Student: The target is an HNH endonuclease domain-containing protein from Coprobacillaceae, possibly just one domain: MQEGKIIDFYTGDILEQNDISLDHVIPWSFMYSDDIWNLVITSKSVNSKKSNSIPSEETIKKLEIRNKELLDILKEGNKYYQELKLAIKNDYVQKFYISYKL

The starting binder is a nanobody: QWQLVESGGGLVQAGGSLRLSCTASGFPISLVLVAWYRQTAGNEREWVAFISTSGSTDYAKSVKGRFTISRDNAKNTVYLQMNSLKPEDTAVYYCATILRGSVLGTEPAYWGQGTPVTVSS

The predicted pose of the binder on its target:
Amino acid sequence: MQEGKIIDFYTGDILEQNDISLDHVIPWSFMYSDDIWNLVITSKSVNSKKSNSIPSEETIKKLEIRNKELLDILKEGNKYYQELKLAIKNDYVQKFYISYKL
Amino acid sequence: QWQLVESGGGLVQAGGSLRLSCTASGFPISLVLVAWYRQTAGNEREWVAFISTSGSTDYAKSVKGRFTISRDNAKNTVYLQMNSLKPEDTAVYYCATILRGSVLGTEPAYWGQGTPVTVSS
């Protein structure tokens, strides 16, 4: 049963509630923003281990998929809906990822 | 565009077996989490089985030991092998992607169209 479980963005494993951490996939030190299209839930240990490393191409594809899935769950009345829709339409994940790697 | 298409449903006698397929198009199945749900007439959809990206599986109590979920990334497909079927397994079966890394928890995001299964006594 999948009731009330939260799944780690990076590992796909089920998280304990007291081990939840919020992470910028493209690091905050580059983005200088807390936009939802770049924010994921992971464990505190995975977050620590990741640090400011360059995300893999696979991680970036996972983030793109997560954003499309999240938009389908959100309703137009949600305050993050338009931000997320615009980020997907304009391909922000790939655009900022390419910029970050330069 | 993203699609999930279920297949393999049909009519089977009690004690029989069916294998359901869930094929993704537009994205790699390896990058999503997949679950099977089922819905009987007049009821809400209920979770049946889950497979993680690491291959770990979990099952509803009512099907554990009889149903097996598996993934074939090369075919972009997730399977549900249903053995020892009972009339109470009669339902429309849906595959769905499970949201990864969100505050919304494990809610399904994308659903297939469903494939009906009827188990006659």

Where do they meet?

Tutor: The nanobody's CDR3 loop lies between a target helix, which presents Arg66, Glu69, Leu70 and Ile73, and a target loop around Ile7, reaching the strand at Ile41. CDR1 rests on the helix, and CDR2 meets the loop. Numbering is sequential along each chain, without an antibody scheme. All structures and outcomes here are computed rather than measured, so real binding may differ.

Student: What does changing leucine 99 to tyrosine and alanine 109 to glycine do in CDR3?

Tutor: This mutant is predicted to bind more weakly. Leu99 lies against the target's Arg66, Glu69, Leu70 and Ile73, and Ala109 against Glu69 and Ile73. The mutant cannot be placed reliably, and neither replacement can be blamed alone.

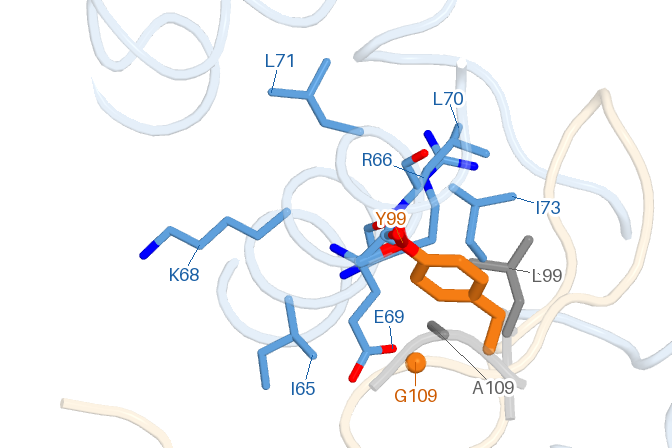
Leucine 99 to tyrosine and alanine 109 to glycine, with old side chains gray, new ones orange, and target residues including Glu69, Leu70 and Ile73 blue. In every panel, a dashed line is a polar contact in that particular model; a bond that most other predictions lack is treated as absent in the text.

Student: And glutamate 107 to tyrosine with proline 108 to isoleucine?

Tutor: The modelled interaction gets weaker. Both original CDR3 residues only graze the target's Ile73, and the mutant's position is uncertain, so contacts explain little. Losing proline's rigidity might alter the loop.

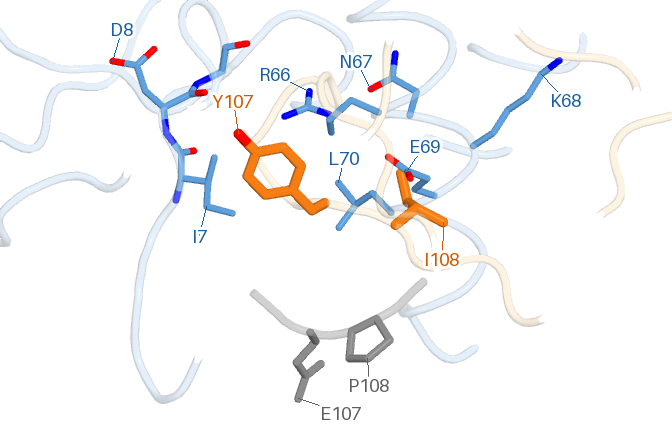
Glutamate 107 to tyrosine and proline 108 to isoleucine, overlaid on the earlier pose, with target Ile7, Arg66 and Glu69.

Student: What about leucine 99 to arginine with glycine 101 to valine?

Tutor: That pair is predicted to be deleterious, with no dependable binding arrangement. Gly101 makes backbone hydrogen bonds with the target's Ile7, Ile41 and Arg66, a close approach that valine could obstruct. Arginine also brings charge to Leu99's largely hydrophobic spot. Either could be responsible.

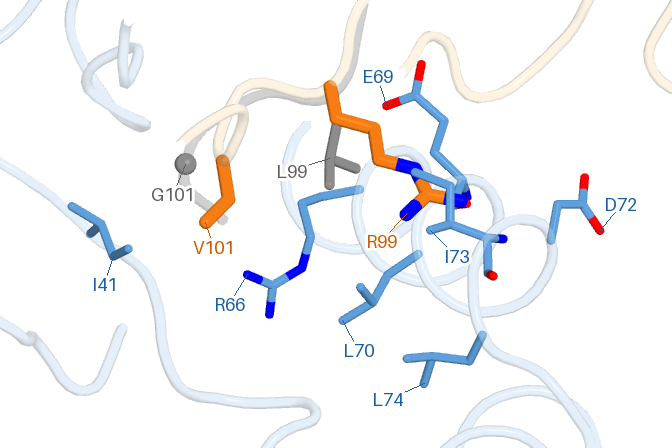
Glycine 101 to valine and leucine 99 to arginine, overlaid on the earlier pose, with target Ile41, Arg66 and Leu70.

Student: How does serine 102 to arginine fare?

Tutor: Binding is predicted to weaken. This CDR3 serine brushes the target's Ile6, Ile41 and Leu70. The mutant has no trustworthy placement, but a long, charged side chain probably suits those hydrophobic neighbours poorly.

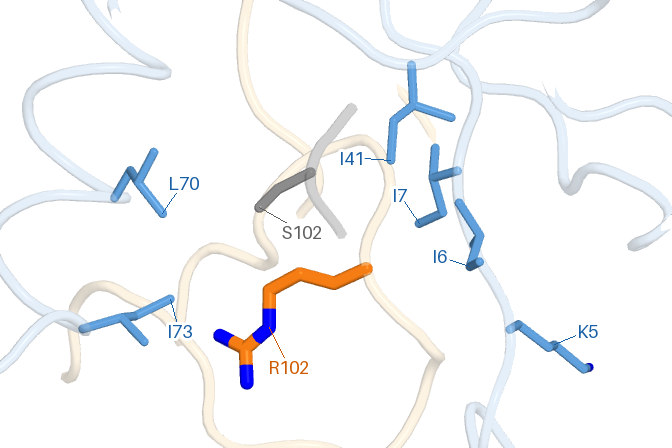
Serine 102 to arginine, overlaid on the earlier pose, with target Ile6, Ile41 and Leu70.

Student: And arginine 100 to valine, in the same loop?

Tutor: The modelled interaction gets stronger, and this mutant replaces the starting sequence as the working design. Arg100 lies against the target's Phe9 and hydrogen-bonds to its backbone, but sits near the positively charged Lys62. Valine rests on target Ile7 instead. Relief from repulsion and a hydrophobic contact plausibly outweigh the losses, which include binder Asp58's salt bridge to target Lys5.

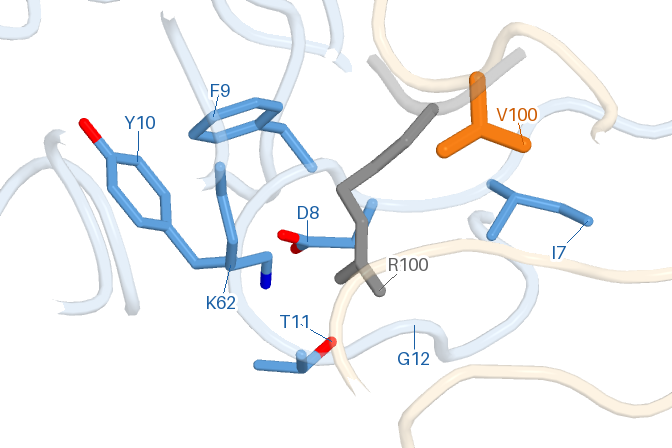
Arginine 100 to valine, with target Ile7, Phe9 and Lys62.

Student: In CDR1, what does leucine 33 to isoleucine do?

Tutor: It is predicted to be deleterious. Both side chains touch the target's Ile7, so the local contact doesn't explain it. Elsewhere some contacts appear, while the binder's Val103 and Leu104 lose packing against target leucines.

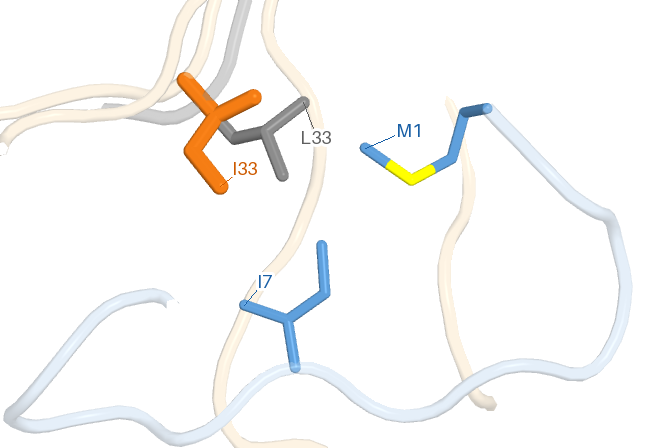
Leucine 33 to isoleucine, with target Met1 and Ile7.

Student: Suppose a mutant combines threonine 53 to histidine, aspartate 58 to threonine and glycine 101 to valine.

Tutor: It is predicted to bind much more weakly, and cannot be positioned with confidence. In CDR2, Thr53 and Asp58 hardly engage the target, whereas Gly101 bonds to the backbone of target Ile7 and Ile41. Both mutants containing Val101 do poorly, which casts suspicion on it without isolating it.

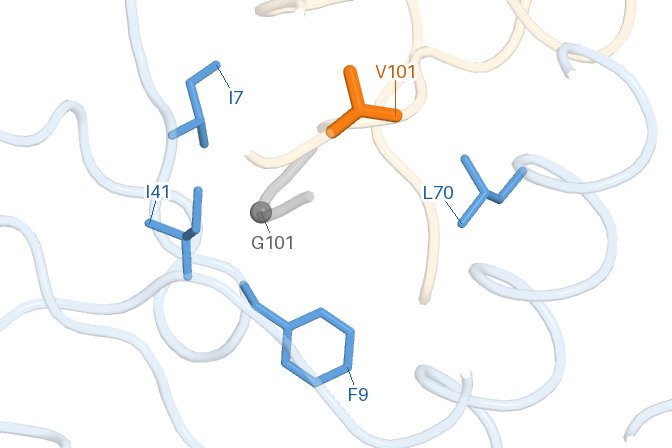
Glycine 101 to valine, overlaid on the earlier pose, with target Ile7, Phe9 and Ile41.

Student: What about threonine 53 to tyrosine with serine 102 to threonine?

Tutor: Together they are predicted to be beneficial, and both join the working design. Glancing contacts become firmer: Tyr53 lies against the target's Thr11, Gly12 and Lys62, and Thr102 against Arg66 and Leu70. The aromatic ring and the extra methyl group may each fill spare room, though this mutant cannot separate their effects.

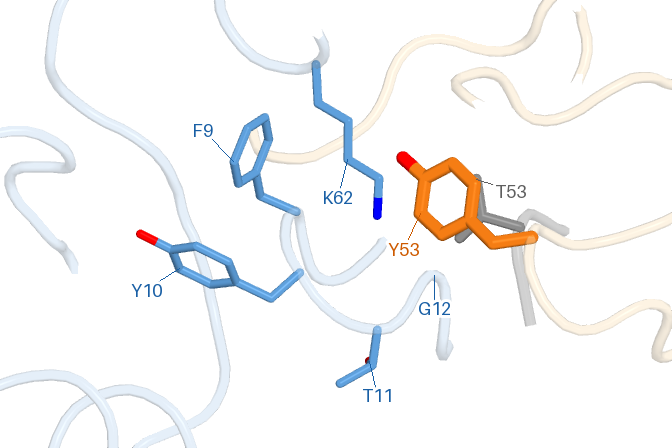
Threonine 53 to tyrosine, with target Thr11, Gly12 and Lys62.

Student: And threonine 106 to aspartate in CDR3?

Tutor: This mutant is predicted to bind more tightly and becomes the working design. Aspartate keeps threonine's packing against the target's Met1, Lys5 and Ile7, and its backbone pairing with Lys5. It adds packing on Gly4, and its other hydrogen bonds shift from the backbone of Gln2 and Gly4 to that of Gly4 and Lys5. A carboxylate may suit these backbone amides and the nearby lysine.

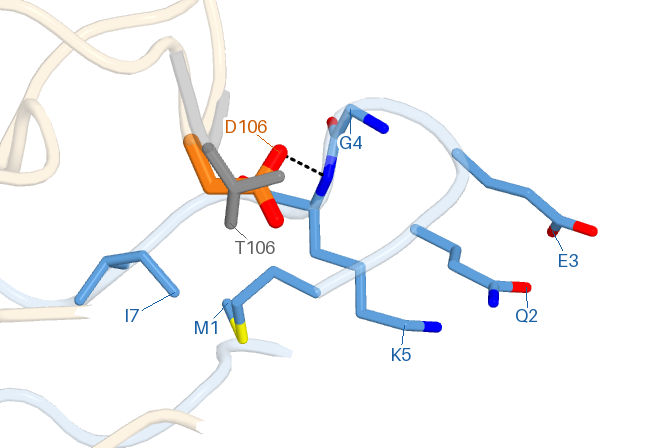
Threonine 106 to aspartate, with target Met1, Gly4 and Lys5.

Student: What does leucine 33 to histidine do?

Tutor: The modelled interaction gets far weaker. Leu33 now touches the target's Ile7 and Gly12. A rigid ring may fit badly there, but no reliable complex emerges to show it.

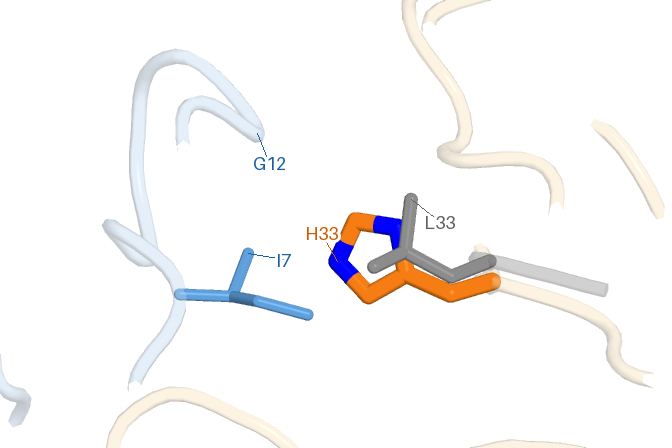
Leucine 33 to histidine, with target Ile7 and Gly12.

Student: And leucine 33 to asparagine, aspartate 58 to methionine and leucine 104 to proline together?

Tutor: Tighter binding is predicted, so all three enter the working design. Asn33 gives up the target's Ile7 but hydrogen-bonds to the backbone of Gly12. Met58 reaches target Ile14, where aspartate has no lasting contact, and Pro104 settles on Ile73, which leucine only skims. The binder's Ser52 also gains a hydrogen bond to target Asp13. Polar and hydrophobic groups each seem to find suitable partners, but the credit belongs to the set.

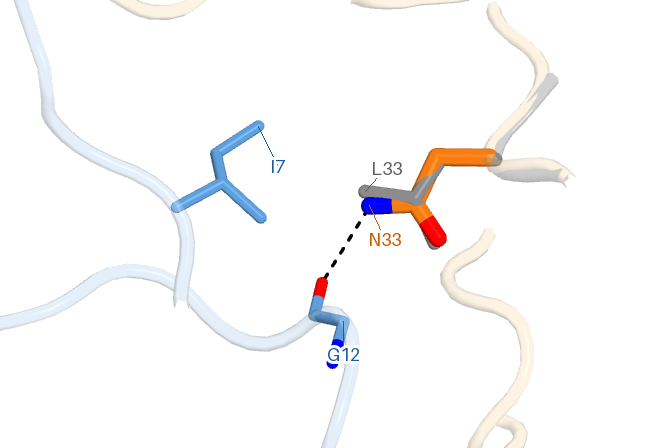
Leucine 33 to asparagine, with target Ile7 and Gly12.

Student: How does threonine 102 to tyrosine fare?

Tutor: It is predicted to be strongly deleterious. Tyrosine keeps the contact with target Leu70 but loses Arg66, and the binder's Pro104 and Tyr110 also lose contacts with that helix. The bulky ring may push CDR3 out of place.

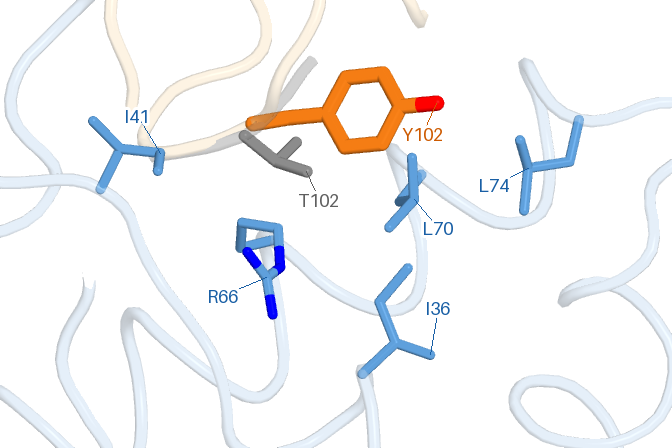
Threonine 102 to tyrosine, with target Ile41, Arg66 and Leu70.

Student: And threonine 102 to isoleucine?

Tutor: Predicted binding is much weaker here too, with no credible placement to replace threonine's fit against target Arg66 and Leu70. Isoleucine is branched like threonine but larger and without a hydroxyl. Taken with arginine and tyrosine, this suggests the position needs something small, perhaps also polar.

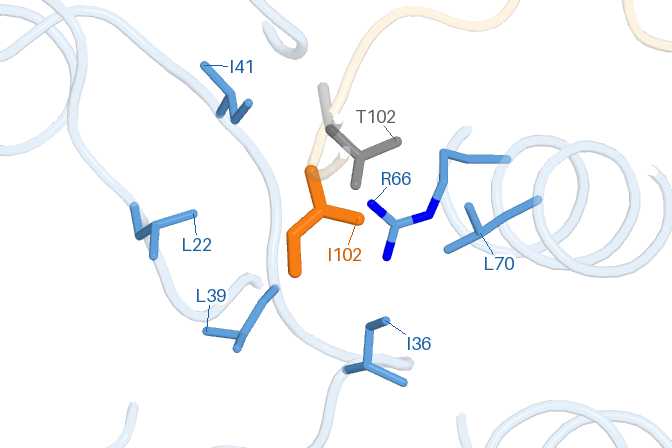
Threonine 102 to isoleucine, with target Leu39, Ile41, Arg66 and Leu70.

Student: What happens on reverting tyrosine 53 to threonine?

Tutor: The modelled interaction weakens sharply. In the working design, Tyr53 covers the target's Thr11, Gly12 and Lys62 and also hydrogen-bonds to the backbone of Phe9. Threonine scarcely reaches this patch, and the binder's Ser52 and Ser54 lose their bonds to target Asp13. This single replacement shows that the tyrosine matters in its own right, perhaps by steadying CDR2.

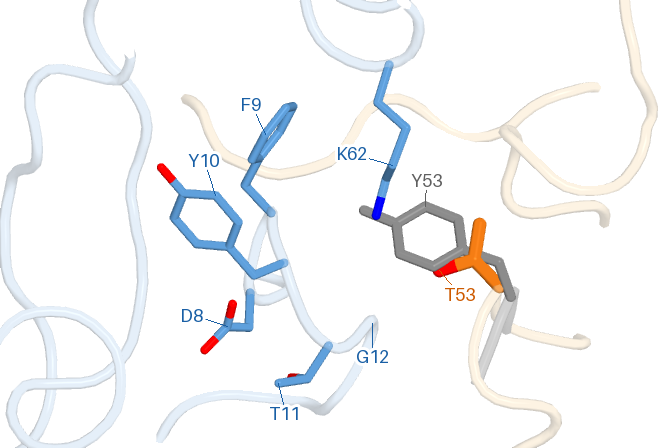
Tyrosine 53 to threonine, with target Phe9, Thr11, Gly12 and Lys62.

Student: What about isoleucine 98 to lysine in CDR3?

Tutor: The mutant is predicted to bind more weakly. Isoleucine only brushes the target's Ile7 and Glu69, and lysine only Met1 and Glu69, so direct contacts say little. The binder's Phe50 loses its contact with target Ile7, suggesting an indirect effect.

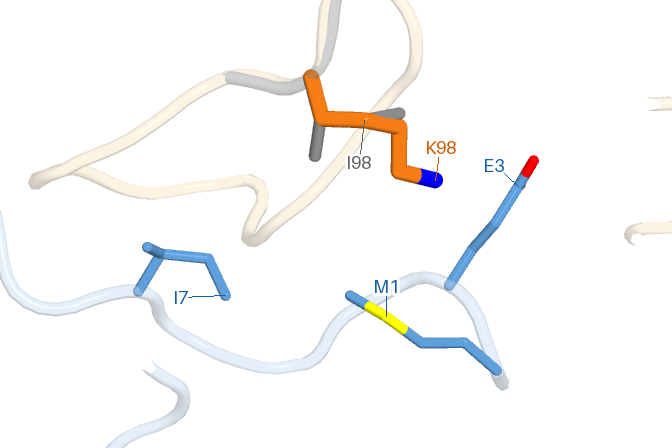
Isoleucine 98 to lysine, with target Met1, Glu3 and Ile7.

Student: And tyrosine 53 to histidine?

Tutor: That is predicted to be highly deleterious. Histidine still touches the target's Thr11 and hydrogen-bonds to Lys62 and the backbone of Tyr10, but loses the Phe9 bond and the Gly12 contact. The binder's Asn33 and Ser52 lose their bonds to target Gly12 and Asp13. The new hydrogen bonds apparently cannot make up for the disturbed network.

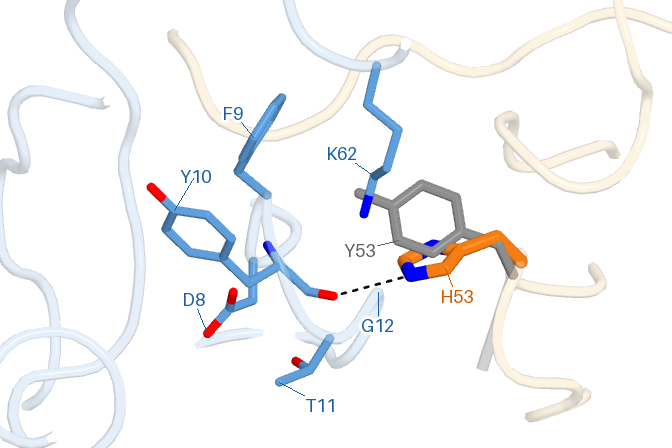
Tyrosine 53 to histidine, with target Tyr10, Thr11 and Lys62.

Student: What does leucine 99 to tyrosine do on its own?

Tutor: Much weaker binding is predicted. Leucine nestles against the target's Glu69, Leu70 and Ile73, while the mutant finds no convincing position. Tyrosine is therefore unfavorable even with the binder's Ala109 intact, possibly because its ring is too large.

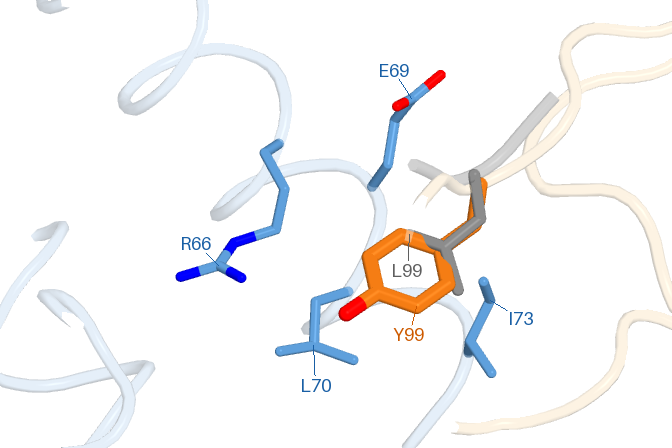
Leucine 99 to tyrosine, with target Arg66, Glu69, Leu70 and Ile73.

Student: How about tyrosine 53 to phenylalanine?

Tutor: The modelled interaction gets much weaker. Phenylalanine lies along the target from Phe9 to Gly12 and against Lys62, but the hydrogen bond to Phe9 disappears. So do binder Asn33's packing on target Gly12 and Ser52's bond to Asp13. Since only a hydroxyl is removed, that group probably anchors the ring in a position that suits its neighbours.

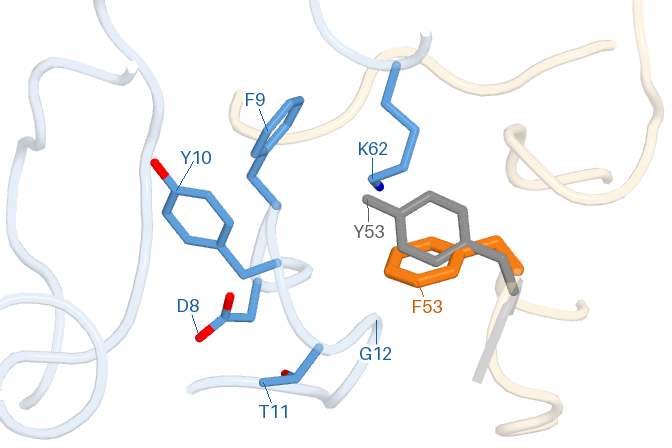
Tyrosine 53 to phenylalanine, with target Phe9, Tyr10, Gly12 and Lys62.

Student: And serine 54 to tryptophan with valine 103 to alanine?

Tutor: This mutant is predicted to bind far more weakly, and its placement is unresolved. In CDR2, Ser54 hydrogen-bonds to the target's Asp13 and the backbone of Thr11, while Val103 in CDR3 merely grazes Ile6, Ile41 and Leu70. Swapping a small hydrogen-bonding residue for a bulky ring is a plausible cause, but neither replacement is isolated.

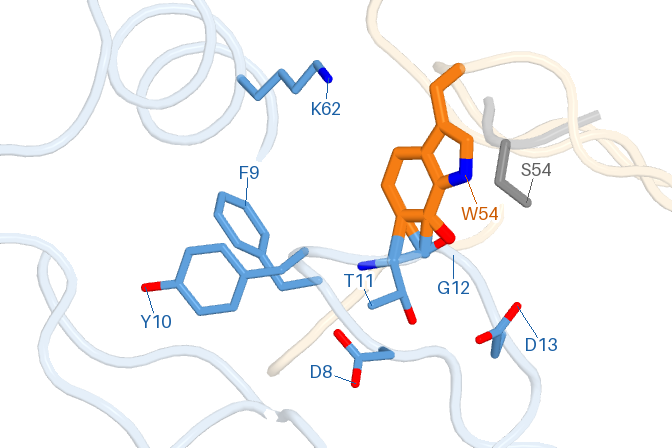
Serine 54 to tryptophan, with target Thr11, Gly12 and Asp13.

Student: Which design comes out best overall?

Tutor: The working design carrying Asn33, Tyr53, Met58, Val100, Thr102, Pro104 and Asp106. It is predicted to bind much more tightly than the starting nanobody, with a confidently modelled interface. Its sequence is: QWQLVESGGGLVQAGGSLRLSCTASGFPISLVNVAWYRQTAGNEREWVAFISYSGSTMYAKSVKGRFTISRDNAKNTVYLQMNSLKPEDTAVYYCATILVGTVPGDEPAYWGQGTPVTVSS

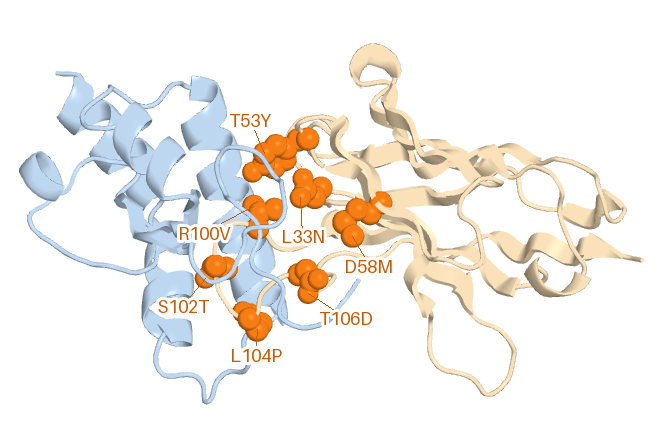
The whole final complex, with the target pale blue, the binder pale orange and side chains that differ from the start as orange spheres.

Student: So what does this target want from a binder?

Tutor: Along the target helix, the predictions favor hydrophobic cover from the binder's Trp2, Leu31, Leu99, Pro104, Ala109 and Tyr110. In the middle of CDR3 they favor compact residues: uncharged Val100 against target Ile7, Gly101 for backbone pairing, and a small Thr102.

Along the target loop, they favor hydrogen bonds, many to its backbone, from the binder's Asp106, Asn33, the CDR2 serines and Tyr53, which needs both ring and hydroxyl. Asn33, Met58 and Pro104 are supported only as a group.

They argue against positive charge at binder positions 98, 100 and 102, larger side chains at 102, tyrosine at 99, and histidine or isoleucine at 33. Less certainly, they favor leaving Gly101 and Ser54 as they are.